A tyrosine on a helix crowded with arginines is the landmark of this site. The target is a group II intron maturase-specific domain-containing protein from Pseudomonadota, possibly just one domain of it, and the binder is a helical minibinder of 89 residues.

Target sequence: MKPSKKSIRRMVEKIHAMTALRTVWQETTALVGKLNRTLRGWANYFQIGSVSRAYRAIDSYTATRLRRWLRNKYKLRRRRGGTYPSPHLYGYFGLVRLSARGGVAWRV

Starting binder: MTKDEIYDKLFEIEDKLEDIQGELIMEGDESVDDATDILEKINELVENEDFSLLESIANQFESFKNRSEIYKDRISELLKEVEELIEEQ

Backbone model:
């Protein structure tokens, strides 16, 4: 059983809106908190295993949008401050990563 | 080109590819995997400062371009930008 196309569309649109460049006035931790609630809430809809392509794509889109948002918020170019590697996003900022669950149910 | 200039260009490419990725996700198009693979490779390049990955990225763009009728021109533009980075090395 796959996520509906309508559900996936709504998720992409929501992530896009939350990470729109006009929103960089928000604190980074507040934005990541909103992203995490949205990601976790969305993942509760679906059977494990049938969603791995969608999870991978949503994780990639979210991470890329967040990096773009961060670079704009802090007006950074490439350099250590502008790269935002995965440990920074998923570790330091605590961004949720749906695909890291290996297709098993979200535990918490 | 300086490393800063290369990364600025890669981030521009990343932004444009992410726009295509979002469209592919919303359409349920299986070629979203091509876009995702390339974005992951760009991130790997940036995280590791491994510019040898530019050739792999160009090859992945070429394959993606050949599979996409709808996005062929946009993907081709991005491929040219990667090829320019390779030449500037």
């Amino acid at each position: 059983m796959k996520p509906s196309k309508k559900s996936i569309r709504r998720m992409v649109e929501k992530i896009h809106a939350m990470t729109a460049l006009r929103t960089v006035w928000q604190e980074t931790t507040a934005l990541v908190g909103k992203l995490n609630r949205t990601l976790r809430g969305w993942a509760n809809y679906f059977q494990i295993g049938s969603v791995s392509r969608a999870y991978r794509a949503i994780d990639s889109y979210t991470a890329t949008r967040l990096r773009r948002w961060l670079r704009n918020k802090y007006k950074l170019r490439r350099r250590r401050g502008g790269t935002y590697p995965s440990p920074h996003l998923y570790g330091y900022f605590g961004l949720v990563r749906l695909s890291a669950r290996g297709g098993v149910a979200w535990r918490v | 080109m300086t490393k800063d200039e290369i990364y600025d260009k890669l981030f521009e490419i990343e932004d444009k590819l992410e726009d295509i990725q979002g469209e592919l996700i919303m359409e349920g198009d299986e070629s979203v995997d091509d876009a995702t693979d390339i974005l992951e490779k760009i991130n790997e390049l940036v995280e590791n400062e491994d510019f040898s990955l530019l050739e792999s990225i160009a090859n992945q763009f070429e394959s993606f371009k050949n599979r996409s009728e709808i996005y062929k021109d946009r993907i081709s533009e991005l491929l040219k930008e990667v090829e320019e980075l390779i030449e500037e090395q």

That tyrosine is the target's Y61. The binder's first helix runs past it, while the second meets the target's R53, R56 and the loop around T83. Every structure and binding outcome here is a computed prediction, and none is a measurement. Edits are always in the binder, and each variant is compared with the working design, the best one so far.

## Variant 1: E27Y/E47V

According to the model, E27Y/E47V probably lowers affinity by a large margin. The binder's E27, in helix 1, only grazes target K5, while E47, in helix 2, rests against target P85 and hydrogen-bonds to the backbone of S86. The variant cannot be placed reliably. Losing that hydrogen bond may matter, but neither edit is tested alone.

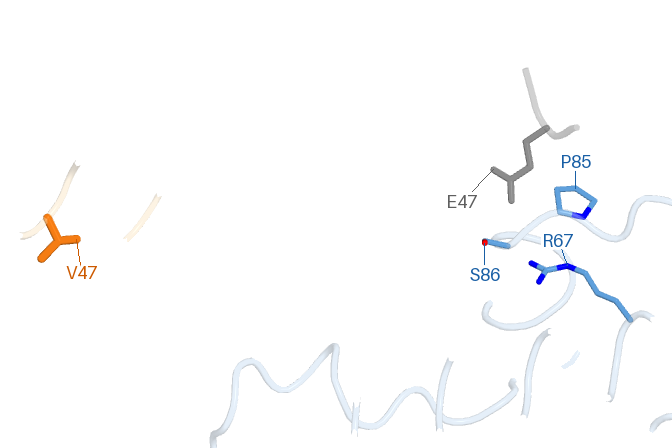
E47V overlaid on the earlier pose near R67, P85 and S86, with the old side chain gray, the new one orange and target residues blue. Dashes in these pictures mark polar contacts in a single prediction; a bond that most other predictions lack is treated as absent in the text.

## Variant 2: E27D/D37L

Relative to the working design, E27D/D37L weakens the predicted association. Position 27 still just brushes target K5, but leucine at 37, in helix 2, gives up the salt bridge to target R56. The binder shifts: its T36 gains a hydrogen bond to target S60, while E18 and Q21 slip off target Y61 and E14 leaves T64. The lost bridge is the likelier cause.

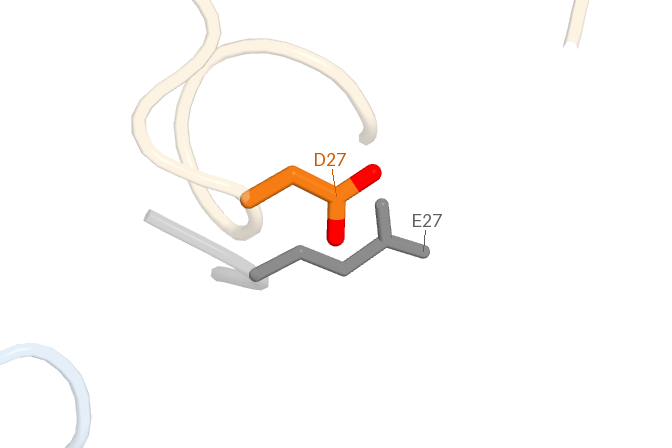
E27D, with no target residue close enough to draw.

## Variant 3: D8Y/D37Y

The D8Y/D37Y variant's modelled grip is far looser than before. The binder's D8, in helix 1, lies at the fringe of target R77 and R78, and D37 pairs with R56. With tyrosines there, no dependable arrangement emerges. Trading two acids for bulky neutral rings plausibly suits this positive surface poorly.

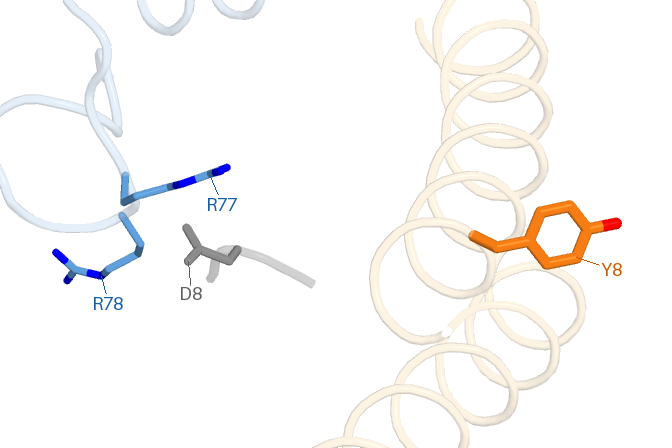
D8Y overlaid on the earlier pose near target R77 and R78.

## Variant 4: D33E

With D33E, predicted binding improves. Both acids at this helix 2 position lie against target R53 and form salt bridges with R53 and R56, so the contacts do not explain the gain. Glutamate's extra methylene may let it reach the arginines more comfortably. D33E joins the working design.

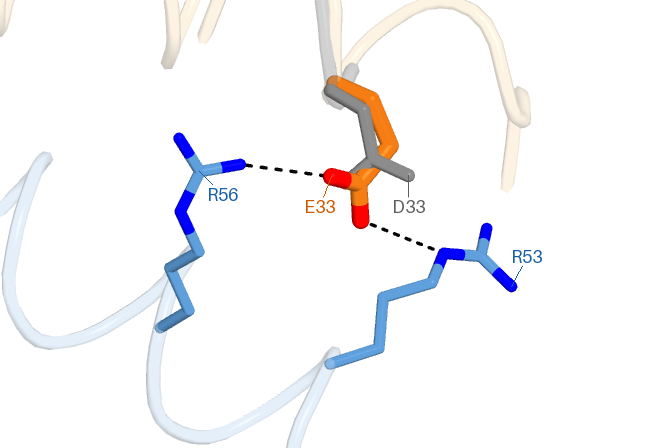
D33E beside target R53 and R56.

## Variant 5: E14R/E18N

E14R/E18N makes the binder stickier toward the target in the model. Both edits lie in helix 1. Arginine at 14 keeps contact with target T64 and adds R67, but replaces a salt bridge to R71 with like charge near R67 and R71. Asparagine at 18 stays against target Y61, T64 and R65, losing the bridges to R65 and R68. The binder's N43 also loses its hydrogen bond to R67.

Simple charge pairing would forecast a loss, and these contacts leave the gain unexplained. Both edits are carried forward, with neither credited alone.

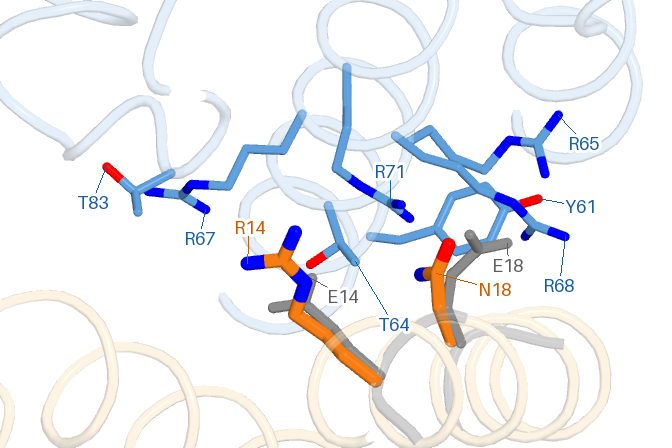
E14R/E18N among target Y61, T64, R65, R67, R68 and R71.

## Variant 6: N18K/E27V/D37A

The model suggests that N18K/E27V/D37A sharply lowers affinity, and it finds no convincing complex. Beforehand, the binder's N18 sits against target Y61, T64 and R65, E27 has a backbone hydrogen bond with K5, and D37 bridges to R56. Adding a positive charge while removing two acids could spoil the electrostatic match, though the blame cannot be divided.

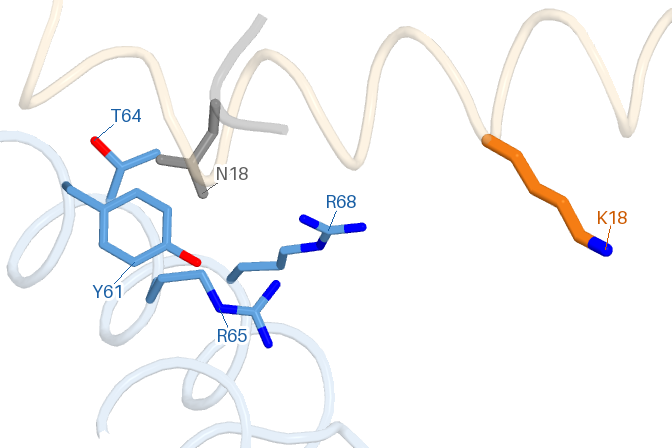
N18K overlaid on the earlier pose near target Y61, T64, R65 and R68.

## Variant 7: M26K

Compared with the working design, M26K greatly weakens the computed association. The binder's M26, late in helix 1, nestles against target R9 and V12 and has a backbone hydrogen bond with R9. With lysine, the binder's placement becomes uncertain. A charged tip is probably unwelcome beside a greasy valine and a positive arginine.

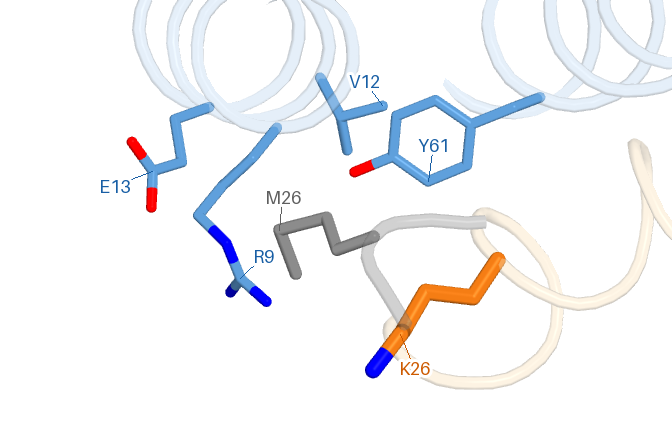
M26K overlaid on the earlier pose near target R9, V12, E13 and Y61.

## Variant 8: D19E

The D19E variant's predicted grip is about as tight as before. The binder's D19, in helix 1, forms a salt bridge with target R68, whereas glutamate makes no lasting contact. This bridge seems dispensable, perhaps because the binder's D15 also pairs with R68. The working design keeps D19.

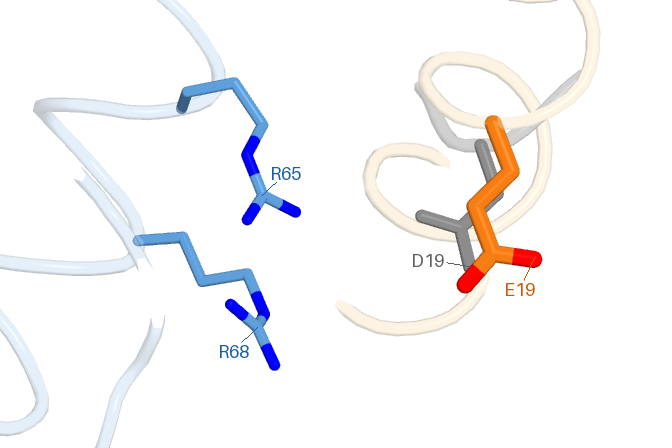
D19E near target R65 and R68.

## Variant 9: M26R

With M26R, predicted binding is much worse. Methionine's fit against target R9 and V12 gives way to a complex that cannot be modelled with confidence. Arginine and lysine both have long hydrocarbon stems, so their shared result suggests that length cannot make up for a positive end group here.

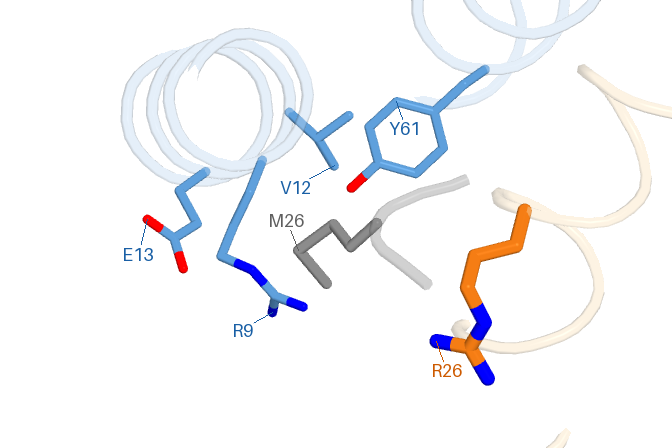
M26R overlaid on the earlier pose near target R9, V12, E13 and Y61.

## Variant 10: D15G/L39E

D15G/L39E leaves the binder far less sticky in the model, with no reliable docking. The binder's D15 lies against target R68 and bridges to R68 and R71, while L39, in helix 2, skims S60 and T64. Glycine removes those bridges and tends to loosen helices, and glutamate may disturb the packing around 39. Either could be responsible.

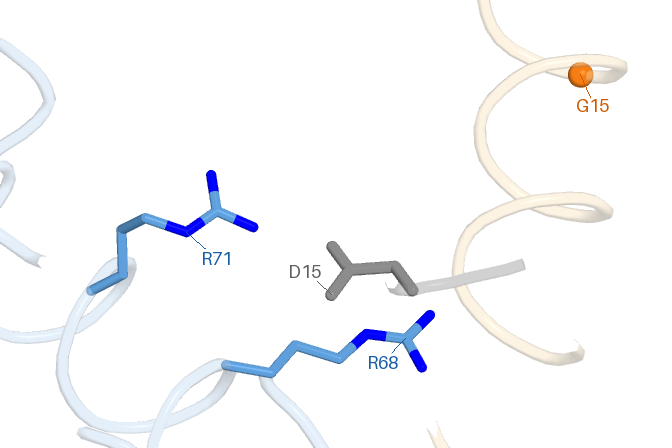
D15G overlaid on the earlier pose near target R68 and R71.

## Variant 11: E27D

By the model's estimate, E27D probably leaves affinity about the same. The backbone hydrogen bond with target K5 gives way to glancing contact with K5 and R9. This points toward D37L as the trouble in variant 2, although the working design has changed since then. E27 stays.

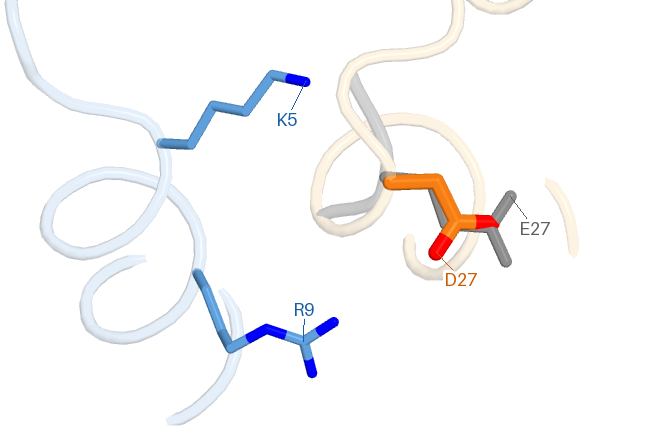
E27D near target K5 and R9.

## Variant 12: F11L/R14K/D15N

Set against the working design, F11L/R14K/D15N severely weakens the predicted association. In helix 1, the binder's F11 rests on target R71, R14 on T64 and R67, and D15 pairs with R68 and R71. The variant has no trustworthy binding geometry. These conservative-looking edits remove an aromatic ring and a negative charge, both good partners for arginine. D15 is again implicated, but not isolated.

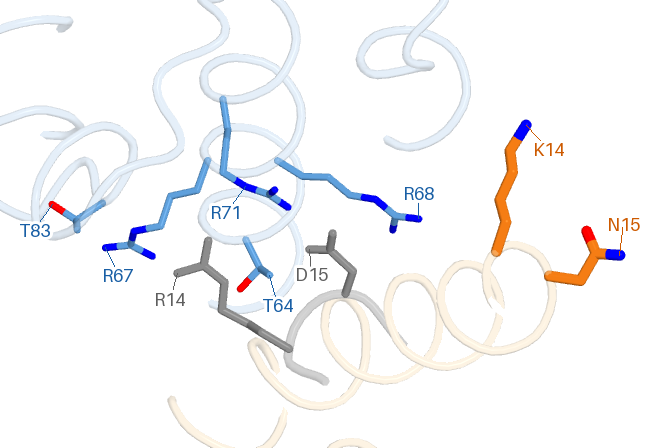
R14K/D15N overlaid on the earlier pose near target T64, R67, R68 and R71.

## Variant 13: I25L/N43Q/L45V

The I25L/N43Q/L45V variant's computed grip is tighter than before. Leucine at 25, in helix 1, occupies the same hydrophobic patch as isoleucine, formed by target V12, A57, I58 and Y61. In helix 2, N43 hardly reaches target R67, but the longer glutamine lies against it and hydrogen-bonds to the backbone of T83. Position 45 stays clear of the target.

Elsewhere, the binder's Y7 meets target R80, D15 and N18 gain hydrogen bonds with R68, and R14 moves away from the like-charged R67. N43Q offers the most visible explanation, but the edits are only tested together, and all three are carried forward.

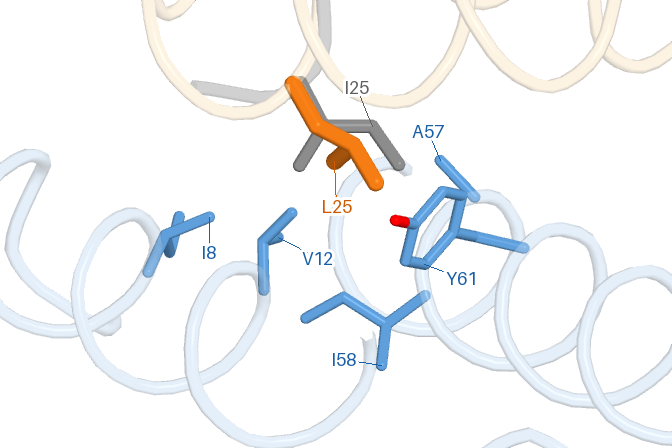
I25L among target I8, V12, A57, I58 and Y61.

## Variant 14: D8E/M26K

With D8E/M26K, modelled binding worsens drastically. In the working design, the binder's D8 now bridges to target R71, and M26 touches R9, V12 and E13. The variant finds no credible position. M26K had this effect alone, making it the natural suspect, and the nearby acid of target E13 apparently offers no rescue.

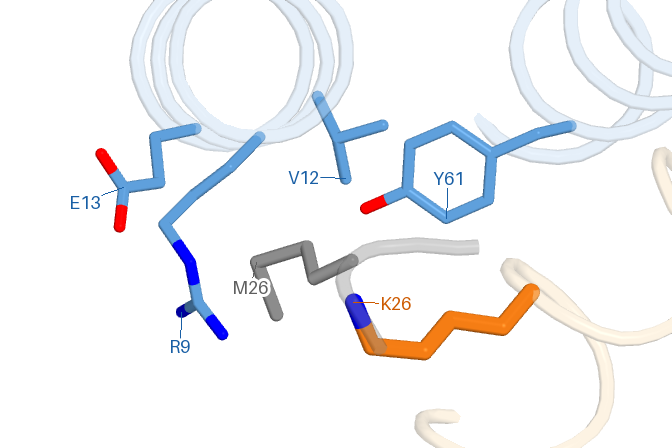
M26K overlaid on the earlier pose near target R9, V12, E13 and Y61.

## Variant 15: D8E/K9R/I86V

D8E/K9R/I86V is expected to make the binder neither more nor less sticky. Glutamate at 8 preserves the bridge to target R71, and binder positions 9, in helix 1, and 86, in helix 4, make no persistent target contact before or after. That strengthens the case against M26K in variant 14. None of these edits is kept.

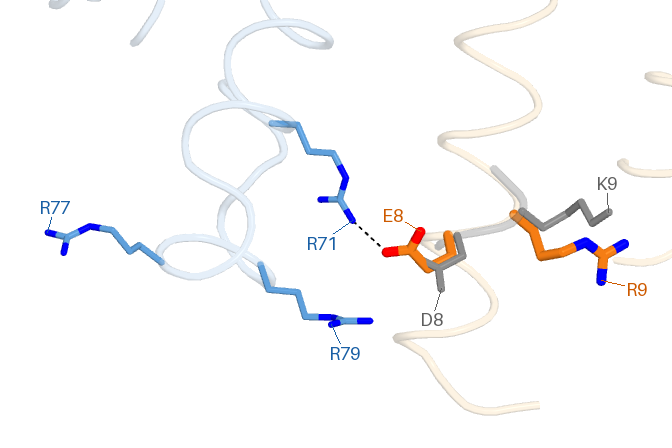
D8E/K9R near target R71, R77 and R79.

## Variant 16: L39Y/E49K

The model indicates that L39Y/E49K probably lowers affinity a great deal, leaving the complex poorly defined. The binder's L39 lightly touches target S60 and T64, and E49, in the loop after helix 2, bridges to R79 and R80. Lysine would turn that attraction into repulsion. Tyrosine may also crowd position 39, so the cause remains open.

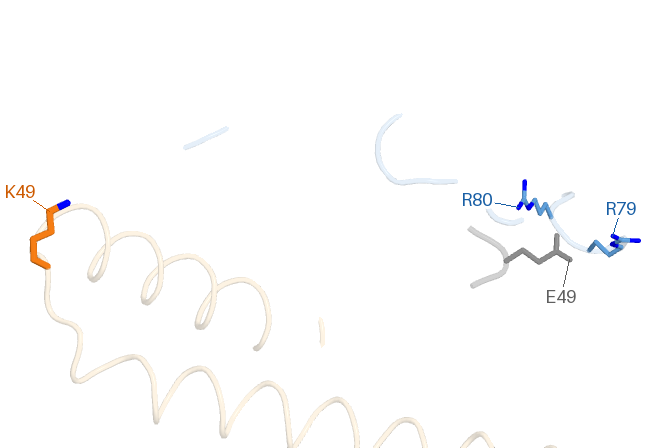
E49K overlaid on the earlier pose near target R79 and R80.

## What the target wants

The best design is variant 13, carrying E14R/E18N/I25L/D33E/N43Q/L45V. Its predicted binding is far better than the starting design's, and its interface is modelled with confidence.

Final binder: MTKDEIYDKLFEIRDKLNDIQGELLMEGDESVEDATDILEKIQEVVENEDFSLLESIANQFESFKNRSEIYKDRISELLKEVEELIEEQ

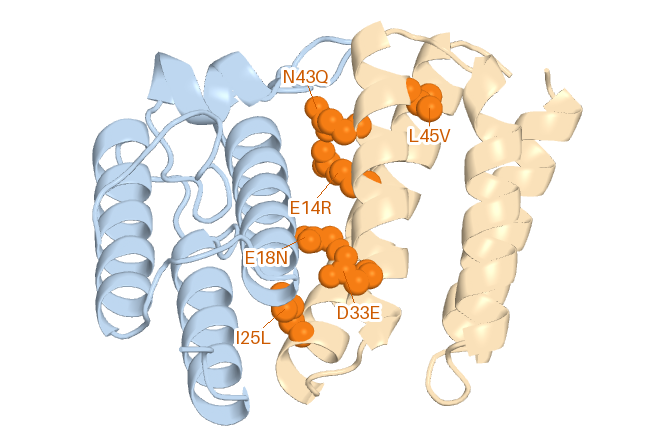
The final complex, with the target pale blue, the binder pale orange and side chains that differ from the start as orange spheres.

The predictions favor a hydrophobic anchor accompanied by well-placed acids. The binder's L25 and M26 cover the target patch around V12, with L25 reaching A57, I58 and Y61. Binder aromatics Y7 and F11 lie against target arginines. Neutral amides at 18, 21 and 43 hydrogen-bond to target R68, S60 and the T83 backbone, respectively.

Among the binder's acids, glutamate is preferred to aspartate at 33, beside target R53. D8 pairs with target R71, D15 with R68, D37 and E40 with R56, and E49 with R79 and R80. Not every salt bridge is needed: the original acids at 14 and 18 can be replaced together, and swapping between acids at 8, 19 or 27 appears tolerated.

The clearest thing to avoid is a positive side chain at binder position 26. The predictions also disfavor removing the acids at 15, 37, 47 or 49, or replacing L39, though that evidence comes only from combined edits.